# A minibinder against a GDSL-type esterase/lipase from Akkermansia muciniphila

The target is a GDSL-type esterase/lipase family protein from Akkermansia muciniphila.

Target sequence: MAHGRYGTGSQDFSALLHLLAGTNNIGLWKGRQPAEQTVKGIREIAVRLLKRFPETRLILMEVTPYGPDPDSPLRRRQEEINRLLRRLELPRTTILSINGSLLKPDGTFREGMFKDHVHLTEKGYQAWADALLPLLNGEG

Starting binder: MSERDLVIVLNPRDMRVSPRELFRLVFGREPTPEELEFLRRKRREARRLMEEVAREFGGLDFDVDIVLSNPRRRR

Folding the sequences together gives this model.
Amino acid sequence: MAHGRYGTGSQDFSALLHLLAGTNNIGLWKGRQPAEQTVKGIREIAVRLLKRFPETRLILMEVTPYGPDPDSPLRRRQEEINRLLRRLELPRTTILSINGSLLKPDGTFREGMFKDHVHLTEKGYQAWADALLPLLNGEG
Amino acid sequence: MSERDLVIVLNPRDMRVSPRELFRLVFGREPTPEELEFLRRKRREARRLMEEVAREFGGLDFDVDIVLSNPRRRR
Repeated sequence: MAHGRYGTGSQDFSALLHLLAGTNNIGLWKGRQPAEQTVKGIREIAVRLLKRFPETRLILMEVTPYGPDPDSPLRRRQEEINRLLRRLELPRTTILSINGSLLKPDGTFREGMFKDHVHLTEKGYQAWADALLPLLNGEG
Repeated sequence: MSERDLVIVLNPRDMRVSPRELFRLVFGREPTPEELEFLRRKRREARRLMEEVAREFGGLDFDVDIVLSNPRRRR
């Protein structure tokens, strides 16, 4: 029996999610924060998660592509964030990219992976799940 | 369920996949109601931490998703 972890306080995730719904699109798409600030925030969240869940492993996903044009400012910012993410050194953390499954070598979208400029198809989500599974089962 | 079986996936993007749907894609089965409630509760806790950081930073370009590691007794 879990230690009563089924009880939850009232939390208005709905209101928070609404305020942050455009965060991936507006901030990253428009480059409102410098990449260093974005990564500092991601690092801080990761540190707090690792403290709150001291026996838990963390999988930190690299940012997936924004937009089909590999030379666009959004793609350059996404790659800058990912470069900085790869430098993070955090306990119990694996940094995972699925971008090789989503992009051709020239940086354009692989066929069938995106249904628009940013959202994955079912095939794209399956690639994500396939990459996650070995990491979730990593004790053999 | 134990927190040591939990693996947190921190995804800087809203992937538009529910916890139930991601669980199915990864583990090839439906989560039990207990597994799903555990996942939802831990996701709420993780989002609370994100909310705290967001306030300190004046906003973040980042979302959090949680994936429950199956207890792995099937391997």

All structures here are computed, and every statement about binding rests on a prediction of the interface, not on a measurement.

## The first strand and its flanking loops

The first mutant combines P12I and R44N. Binder P12, at the end of the first strand, rests against target M61 and V63, while R44 on the second helix makes no lasting contact. In the prediction, the pair appears to impair binding, so the starting design remains the reference. I12 reaches target A21, I42, V63 and L85, but the binder moves and its F62 loses target I42. The larger side chain may be displacing its neighbors.

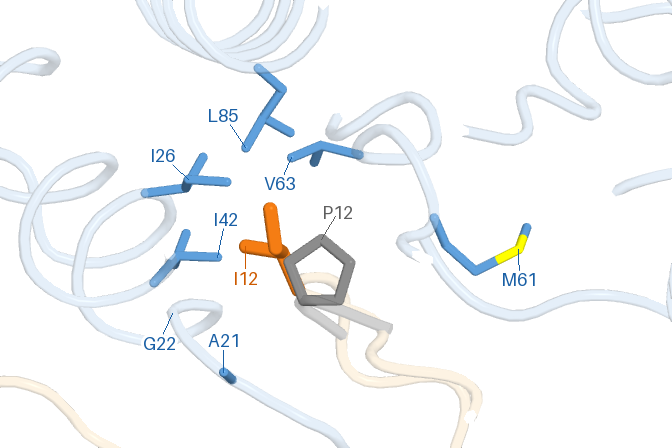
Binder P12I near target A21, I42, M61, V63 and L85, with the old side chain gray, the new one orange and target residues blue. In every panel, a dashed line is a polar contact in that particular model; only those that persist from model to model count as bonds in the text.

Next come L6I, R13Y and D63S. Binder L6 lies against target F53 and T56, R13 hydrogen-bonds to target T64 and the backbone of P65 and V118, and D63 on the second strand is free. This mutant gives a large predicted affinity loss. The binder repositions, leaving I6 without a partner, Y13 against target N24 and S63 grazing target L20. Binder I8 also loses its backbone pairing with target R57, so disrupted strand pairing is a plausible cause.

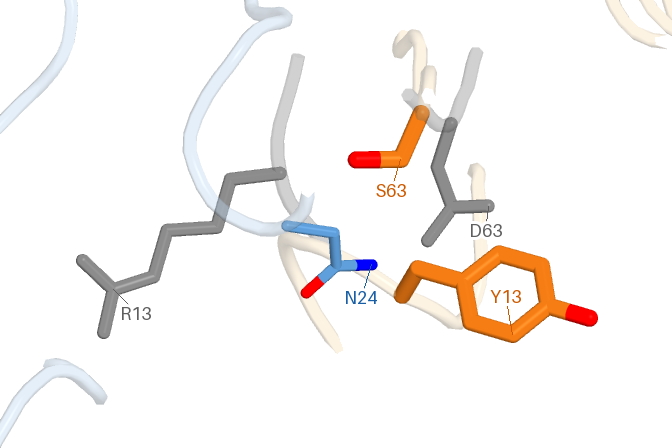
R13Y and D63S with target N24, the old binder overlaid on the new pose.

D14S changes a loop residue that grazes target N24, and its companion F27Y changes a first-helix ring touching target L133 and L136. Predicted affinity after these swaps stands above that of the reference, and this mutant takes its place. The S14 backbone hydrogen-bonds to target Y125 and Y27 keeps L133, although binder R13 gives up its bonds to T64 and P65. A small neutral residue may let the loop settle better, but the two swaps cannot be separated.

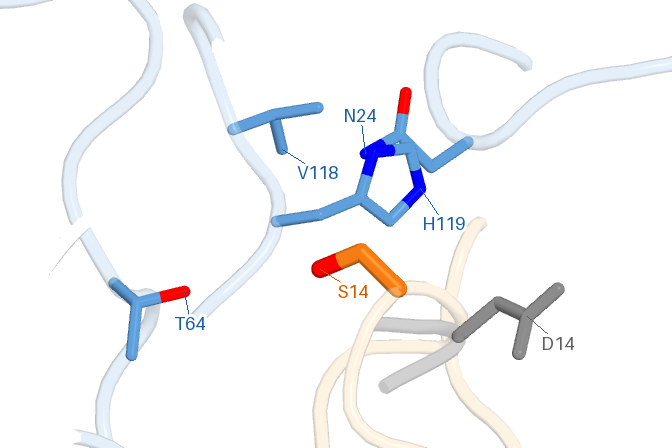
D14S among target N24, T64, V118 and H119.

V7I and A46Y follow. Binder V7 sits against target R57, I59 and L136, and A46, on the second helix, against target F53. Modelled binding is severely impaired. The strand now pairs with target L16, I7 touches L16 and L136, and Y46 contacts nothing. Added bulk at either site may be incompatible with the original seating.

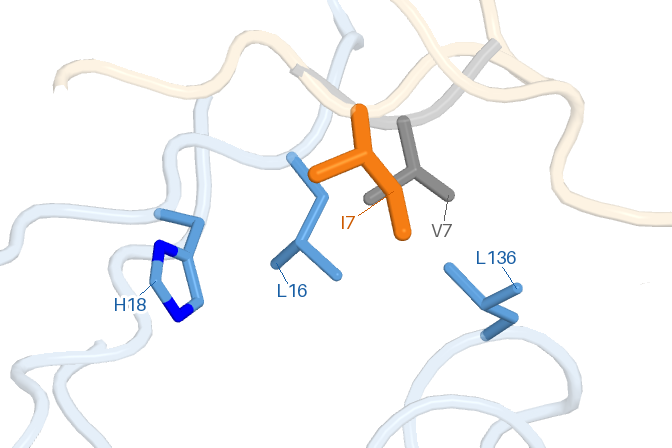
V7I with target L16, H18 and L136, the old binder overlaid on the new pose.

R4I and P12Q alter residues at opposite ends of the strand, where binder R4 touches target E55 and P12 touches target V63. Should the binder carry both, its affinity is expected to fall sharply. Q12 hydrogen-bonds to target T64, but the binder is displaced, I4 only brushes target F13 and S14, and binder E3 loses its hold on target R52, F53 and T56. Removing a positive charge beside E55 could contribute.

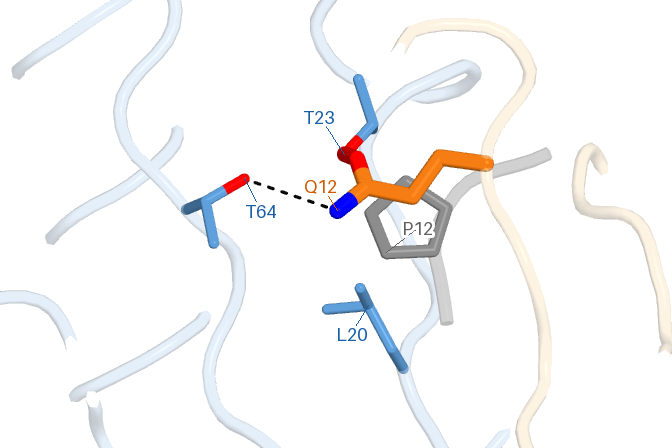
P12Q with target L20, T23 and T64, the old binder overlaid on the new pose.

## The rim and the center of the interface

R16T, L68P and P71A all lie at the margins. Binder R16 skims target Y125, L68 on the second strand skims target L136, and P71 has no regular partner. The trio appears to improve predicted binding and becomes the reference, keeping D14S and F27Y. T16 and P68 make the same faint contacts and A71 makes none, while the S14 bond to Y125 and the Y27 contact with L133 disappear. The contacts do not explain the gain.

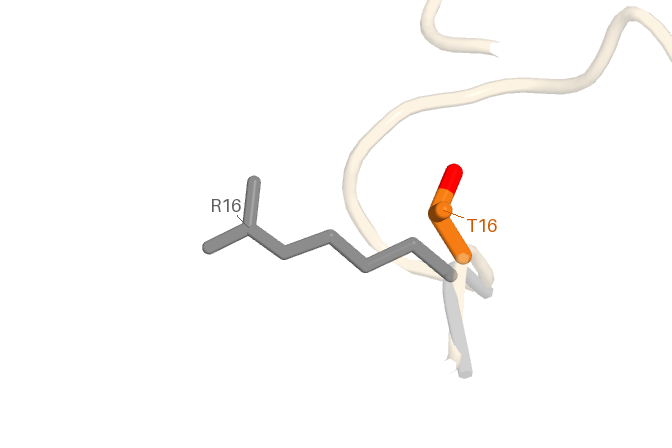
R16T, with no target residue close enough to be drawn.

P12Y, L22Y and F57W each enlarge a contact residue. Binder P12 touches target V63, L22 on the first helix touches target W128, and F57 on the second lies across target K40, G41 and E44. The result is a large predicted loss of affinity. Y12 extends to target L28 and W29, Y22 trades W128 for L132, and W57 adds a hydrogen bond to the backbone of target Q37. Despite the new contacts, the combined bulk may fit poorly.

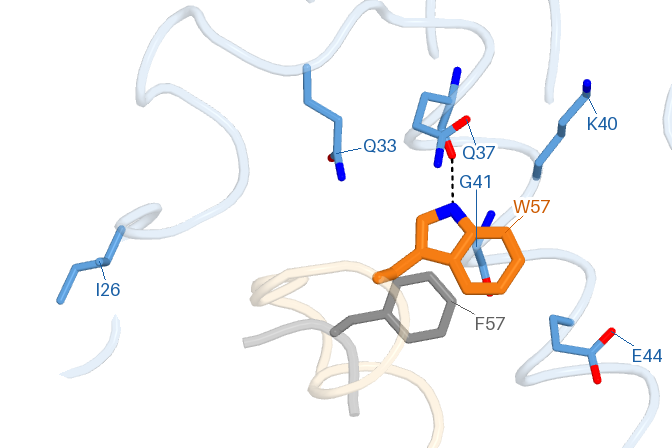
F57W beside target Q37, K40, G41 and E44.

P12Q returns, now with S69V. In the reference, P12 meets target V63 and S69, in the binder's tail, meets target L136. Computed affinity stands about level with the reference, which is retained. Q12 keeps V63 and hydrogen-bonds to target T64, and V69 keeps L136. Glutamine can evidently fit here, which casts suspicion on R4I in the earlier pairing, though the reference has changed since then.

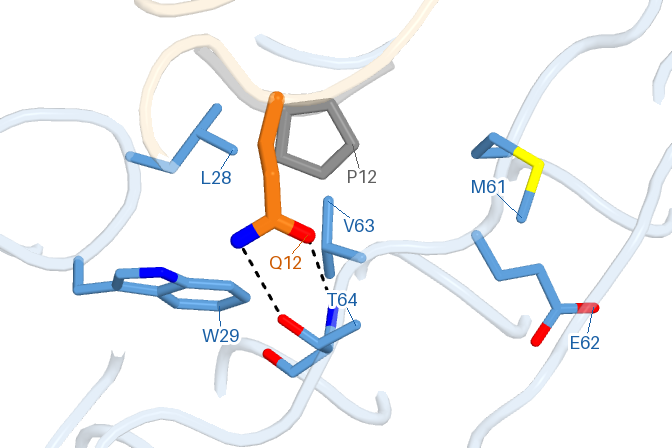
P12Q near target M61, E62, V63 and T64.

V9W and F62Y change both binder strands, where V9 contacts target M61 and F62 contacts target I42 and V63. Predicted binding is impaired. W9 spreads over target I59, M61 and W128, and Y62 adds hydrogen bonds to the backbone of M61 and V63. However, binder N11 loses W128 and binder M15 loses its backbone bond to target Y125, suggesting that the tryptophan crowds out existing interactions.

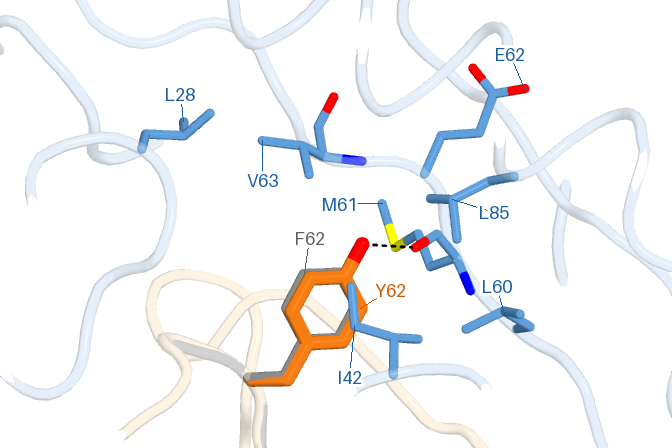
F62Y among target I42, L60, M61 and V63.

## The second helix and the loops

E56Q and F57M sit at the end of the second helix, where E56 forms a salt bridge with target R48 and F57 covers target K40, G41 and E44. With both swaps, affinity is expected to hold roughly steady, and neither is adopted. Q56 only grazes R48 and M57 keeps just G41. Neither the bridge nor the ring seems essential, although a new hydrogen bond from binder N70 to target N137 may compensate.

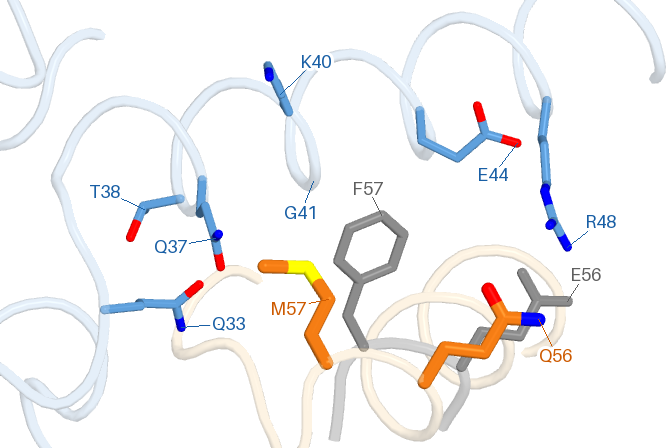
F57M and E56Q facing target K40, G41, E44 and R48.

V9A trims the strand residue on target M61, while D61E lengthens a loop residue lying against target N24 and G27. Together they appear to impair binding heavily in the model. A9 barely reaches target I59, and E61 moves to target L28. Binder I8 and L10 also lose target L49 and A46 respectively, so alanine may leave the strand too loosely supported.

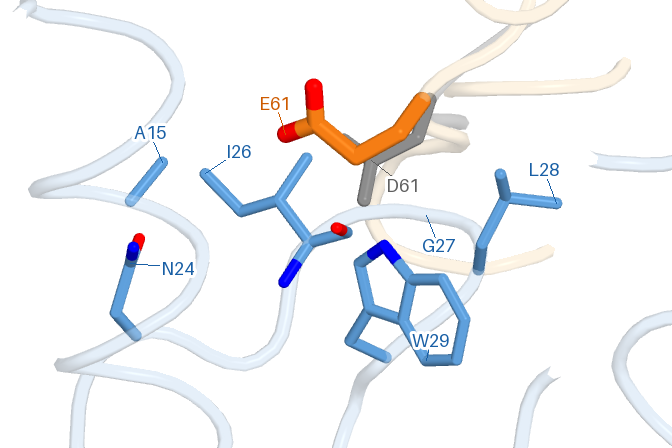
D61E near target N24, G27, L28 and W29.

The next mutant carries M15E, E56K and R73V. Binder M15 nestles against target L120 and W128 with its backbone bonded to Y125, E56 pairs with target R48, and R73 in the tail touches target L133. The prediction is a large affinity loss. The binder shifts, and E15 abandons L120 and W128 for a salt bridge with target K115 and contacts with H119 and Y125. K56 faces the like charge of R48, and V73 is detached. Lost hydrophobic contact and repulsion could both contribute.

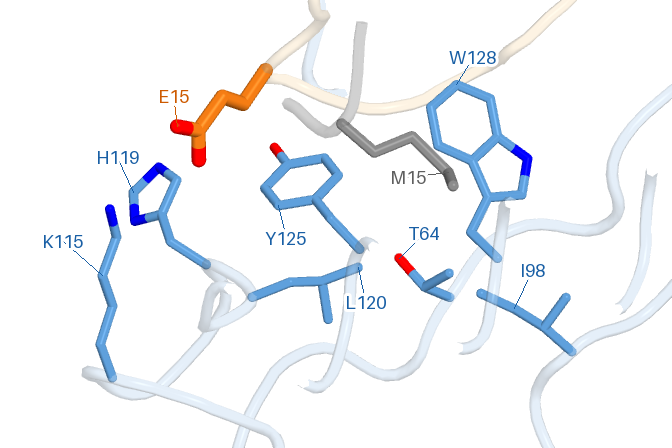
M15E among target K115, H119, L120, Y125 and W128.

V9D and L60M replace the valine on target M61 and a loop leucine against target G41 and I45. Predicted affinity stands far below the reference. The binder reseats, with D9 making no stable contact and M60 touching target T38 and G41 instead of I45. A carboxylate is probably a poor match for the nonpolar surface around M61.

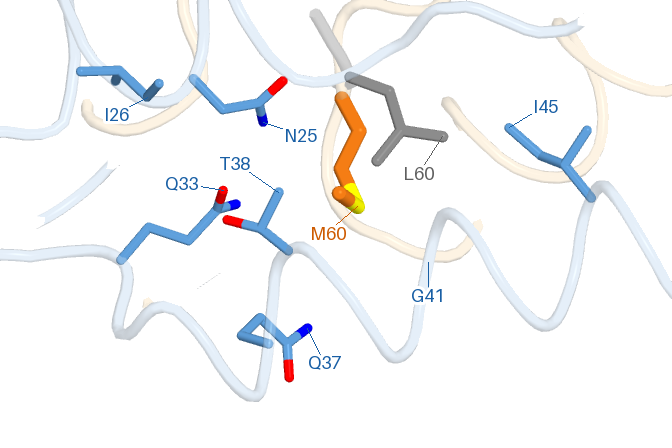
L60M near target T38, G41 and I45.

## Around target Y125 and W128

V17Y and L22Y replace the binder's aliphatic contacts with target Y125 and W128 respectively. Binding is predicted to be impaired. Y17 hydrogen-bonds to the Y125 backbone and touches W128, but Y22 only brushes W128 and L132, and binder N11 and M15 lose their links to W128 and the Y125 backbone respectively. Both mutants with L22Y loosen that residue's contact with W128, suggesting that leucine fits better.

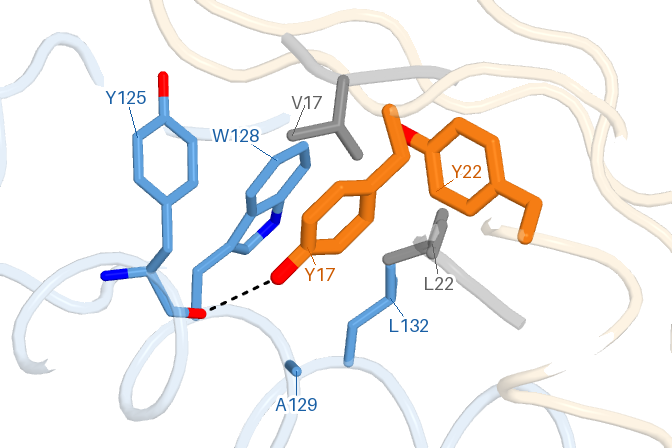
V17Y and L22Y beside target Y125, W128, A129 and L132.

S14P and M15A act on the same region. Binder S14 lightly touches target T64, V118, H119 and Y125, while M15 engages target L120, W128 and the side of Y125. Should the binder carry this pair, its computed affinity drops steeply. P14 loses contact and A15 merely grazes Y125. As with M15E, the methionine's hydrophobic contacts are gone, a likely shared cause, although proline may also distort the loop.

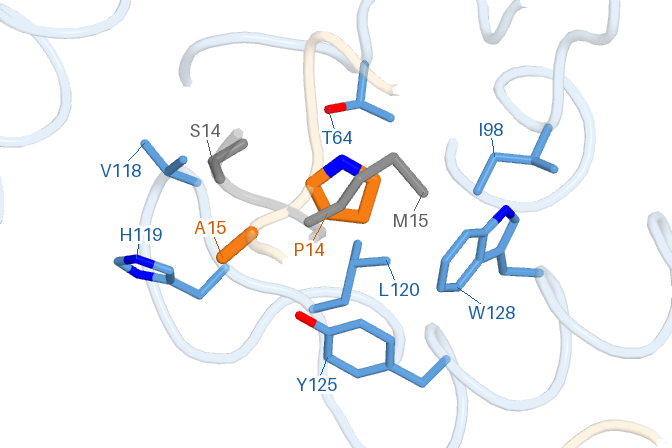
M15A and S14P near target V118, H119, L120, Y125 and W128.

## The target helix around R52, and the strand beside M61

E45K reverses a second-helix charge that bridges to target R52 and touches F53, and F57Y adds a hydroxyl to the ring over target K40, G41 and E44. They appear to have little effect on predicted binding, and the reference stays. K45 lies against R52 and F53 despite the like charge, Y57 keeps the old contacts, and binder E3 loses its own bridge to R52. These charge pairs probably contribute little, perhaps because water screens them.

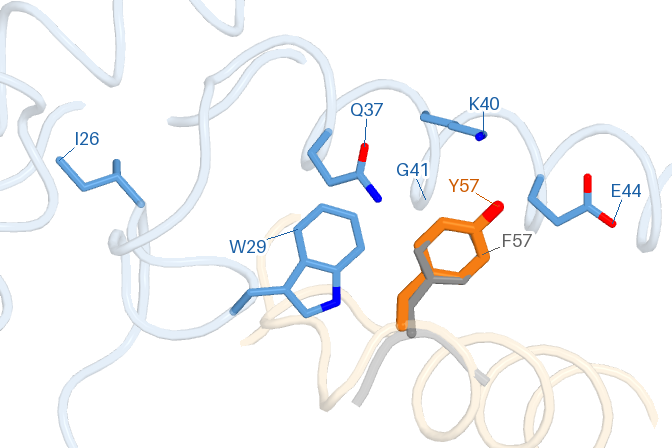
F57Y over target K40, G41 and E44.

N11D, A46L and E52Q come together. Binder N11 touches target M61 and W128, A46 touches target F53, and E52 skims target R48. This mutant gives a predicted affinity loss. D11 and L46 keep their partners, Q52 lets go, and binder P12 loses target V63. Such small contact changes explain little, but a charge beside M61 and W128, or extra bulk at binder position 46, could be costly.

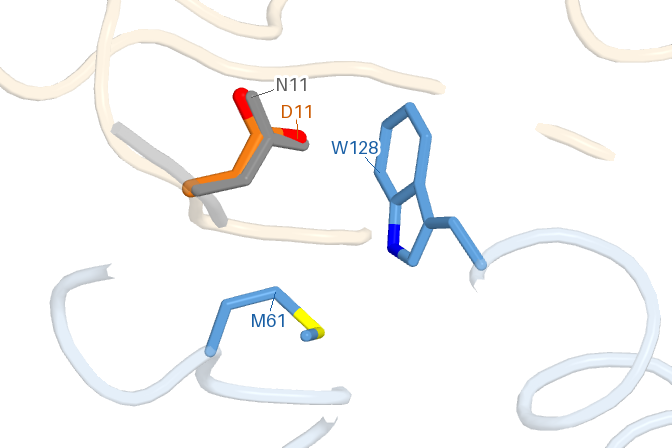
N11D against target M61 and W128.

N11L changes that same contact with M61 and W128, alongside L49F, where the binder's leucine meets target L49 and R52. Expected affinity stands about level with the reference, so the swaps are not kept. L11 retains both partners and F49 adds target R48, while binder E3 loses R52, F53 and T56. Position 11 seems to accept a nonpolar residue, consistent with charge being a problem in N11D.

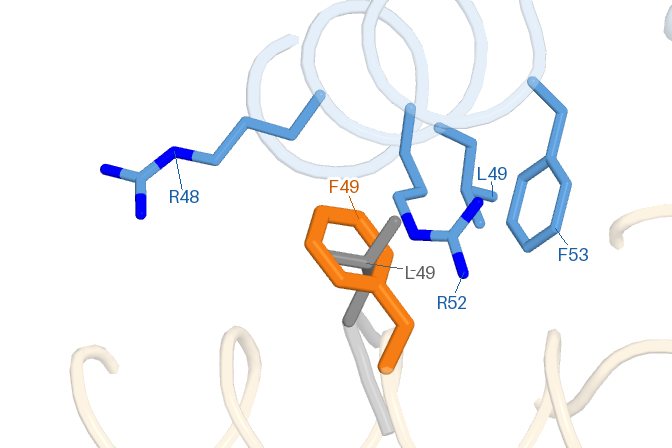
Binder L49F against target R48, L49, R52 and F53.

## What the predictions favor

The best design carries D14S, R16T, F27Y, L68P and P71A. It is predicted to bind far better than the start, with a confidently modelled interface.

Final binder: MSERDLVIVLNPRSMTVSPRELFRLVYGREPTPEELEFLRRKRREARRLMEEVAREFGGLDFDVDIVPSNARRRR

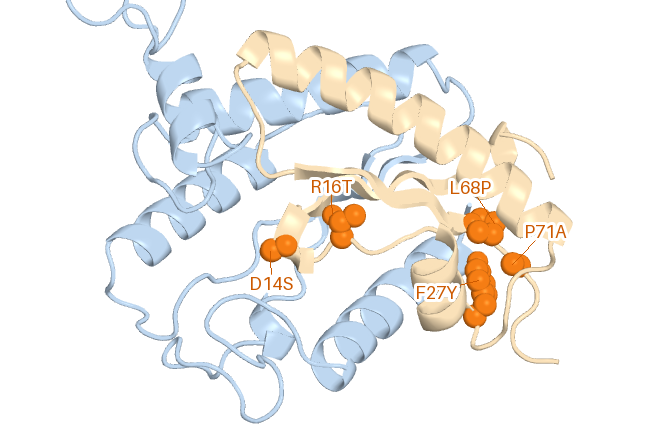
The final complex, with the target pale blue, the binder pale orange and the side chains that differ from the start as orange spheres.

The predictions favor a binder whose first strand pairs, through the backbone of positions 6, 8 and 10, with target R57, I59 and M61. Binder V7, I8, V9 and L10 supply compact hydrophobic side chains along it. Valine looks best at 9, since mutants with alanine, aspartate or tryptophan all fare worse. Position 11 accepts asparagine or leucine, and 12 accepts proline or glutamine.

On one side, target L120, Y125, W128 and L132 favor flexible or aliphatic nonpolar partners, supplied by binder M15, V17, L22 and V26. On the other, binder A46, M50, V53, L60 and F62 cover the target helix from G41 to F53, with a small residue apparently preferred at 46. Binder positions 49 and 57 allow more variety, and the salt bridges to target R48 and R52 look dispensable.

The changes to avoid are acidic residues at binder positions 9, 11 and 15, trimming 9 or 15 to alanine, and large aromatics at 9, 12, 22 or 46. Because every mutant combines swaps, these preferences are inferences, and extra contacts alone are no guarantee of better predicted binding.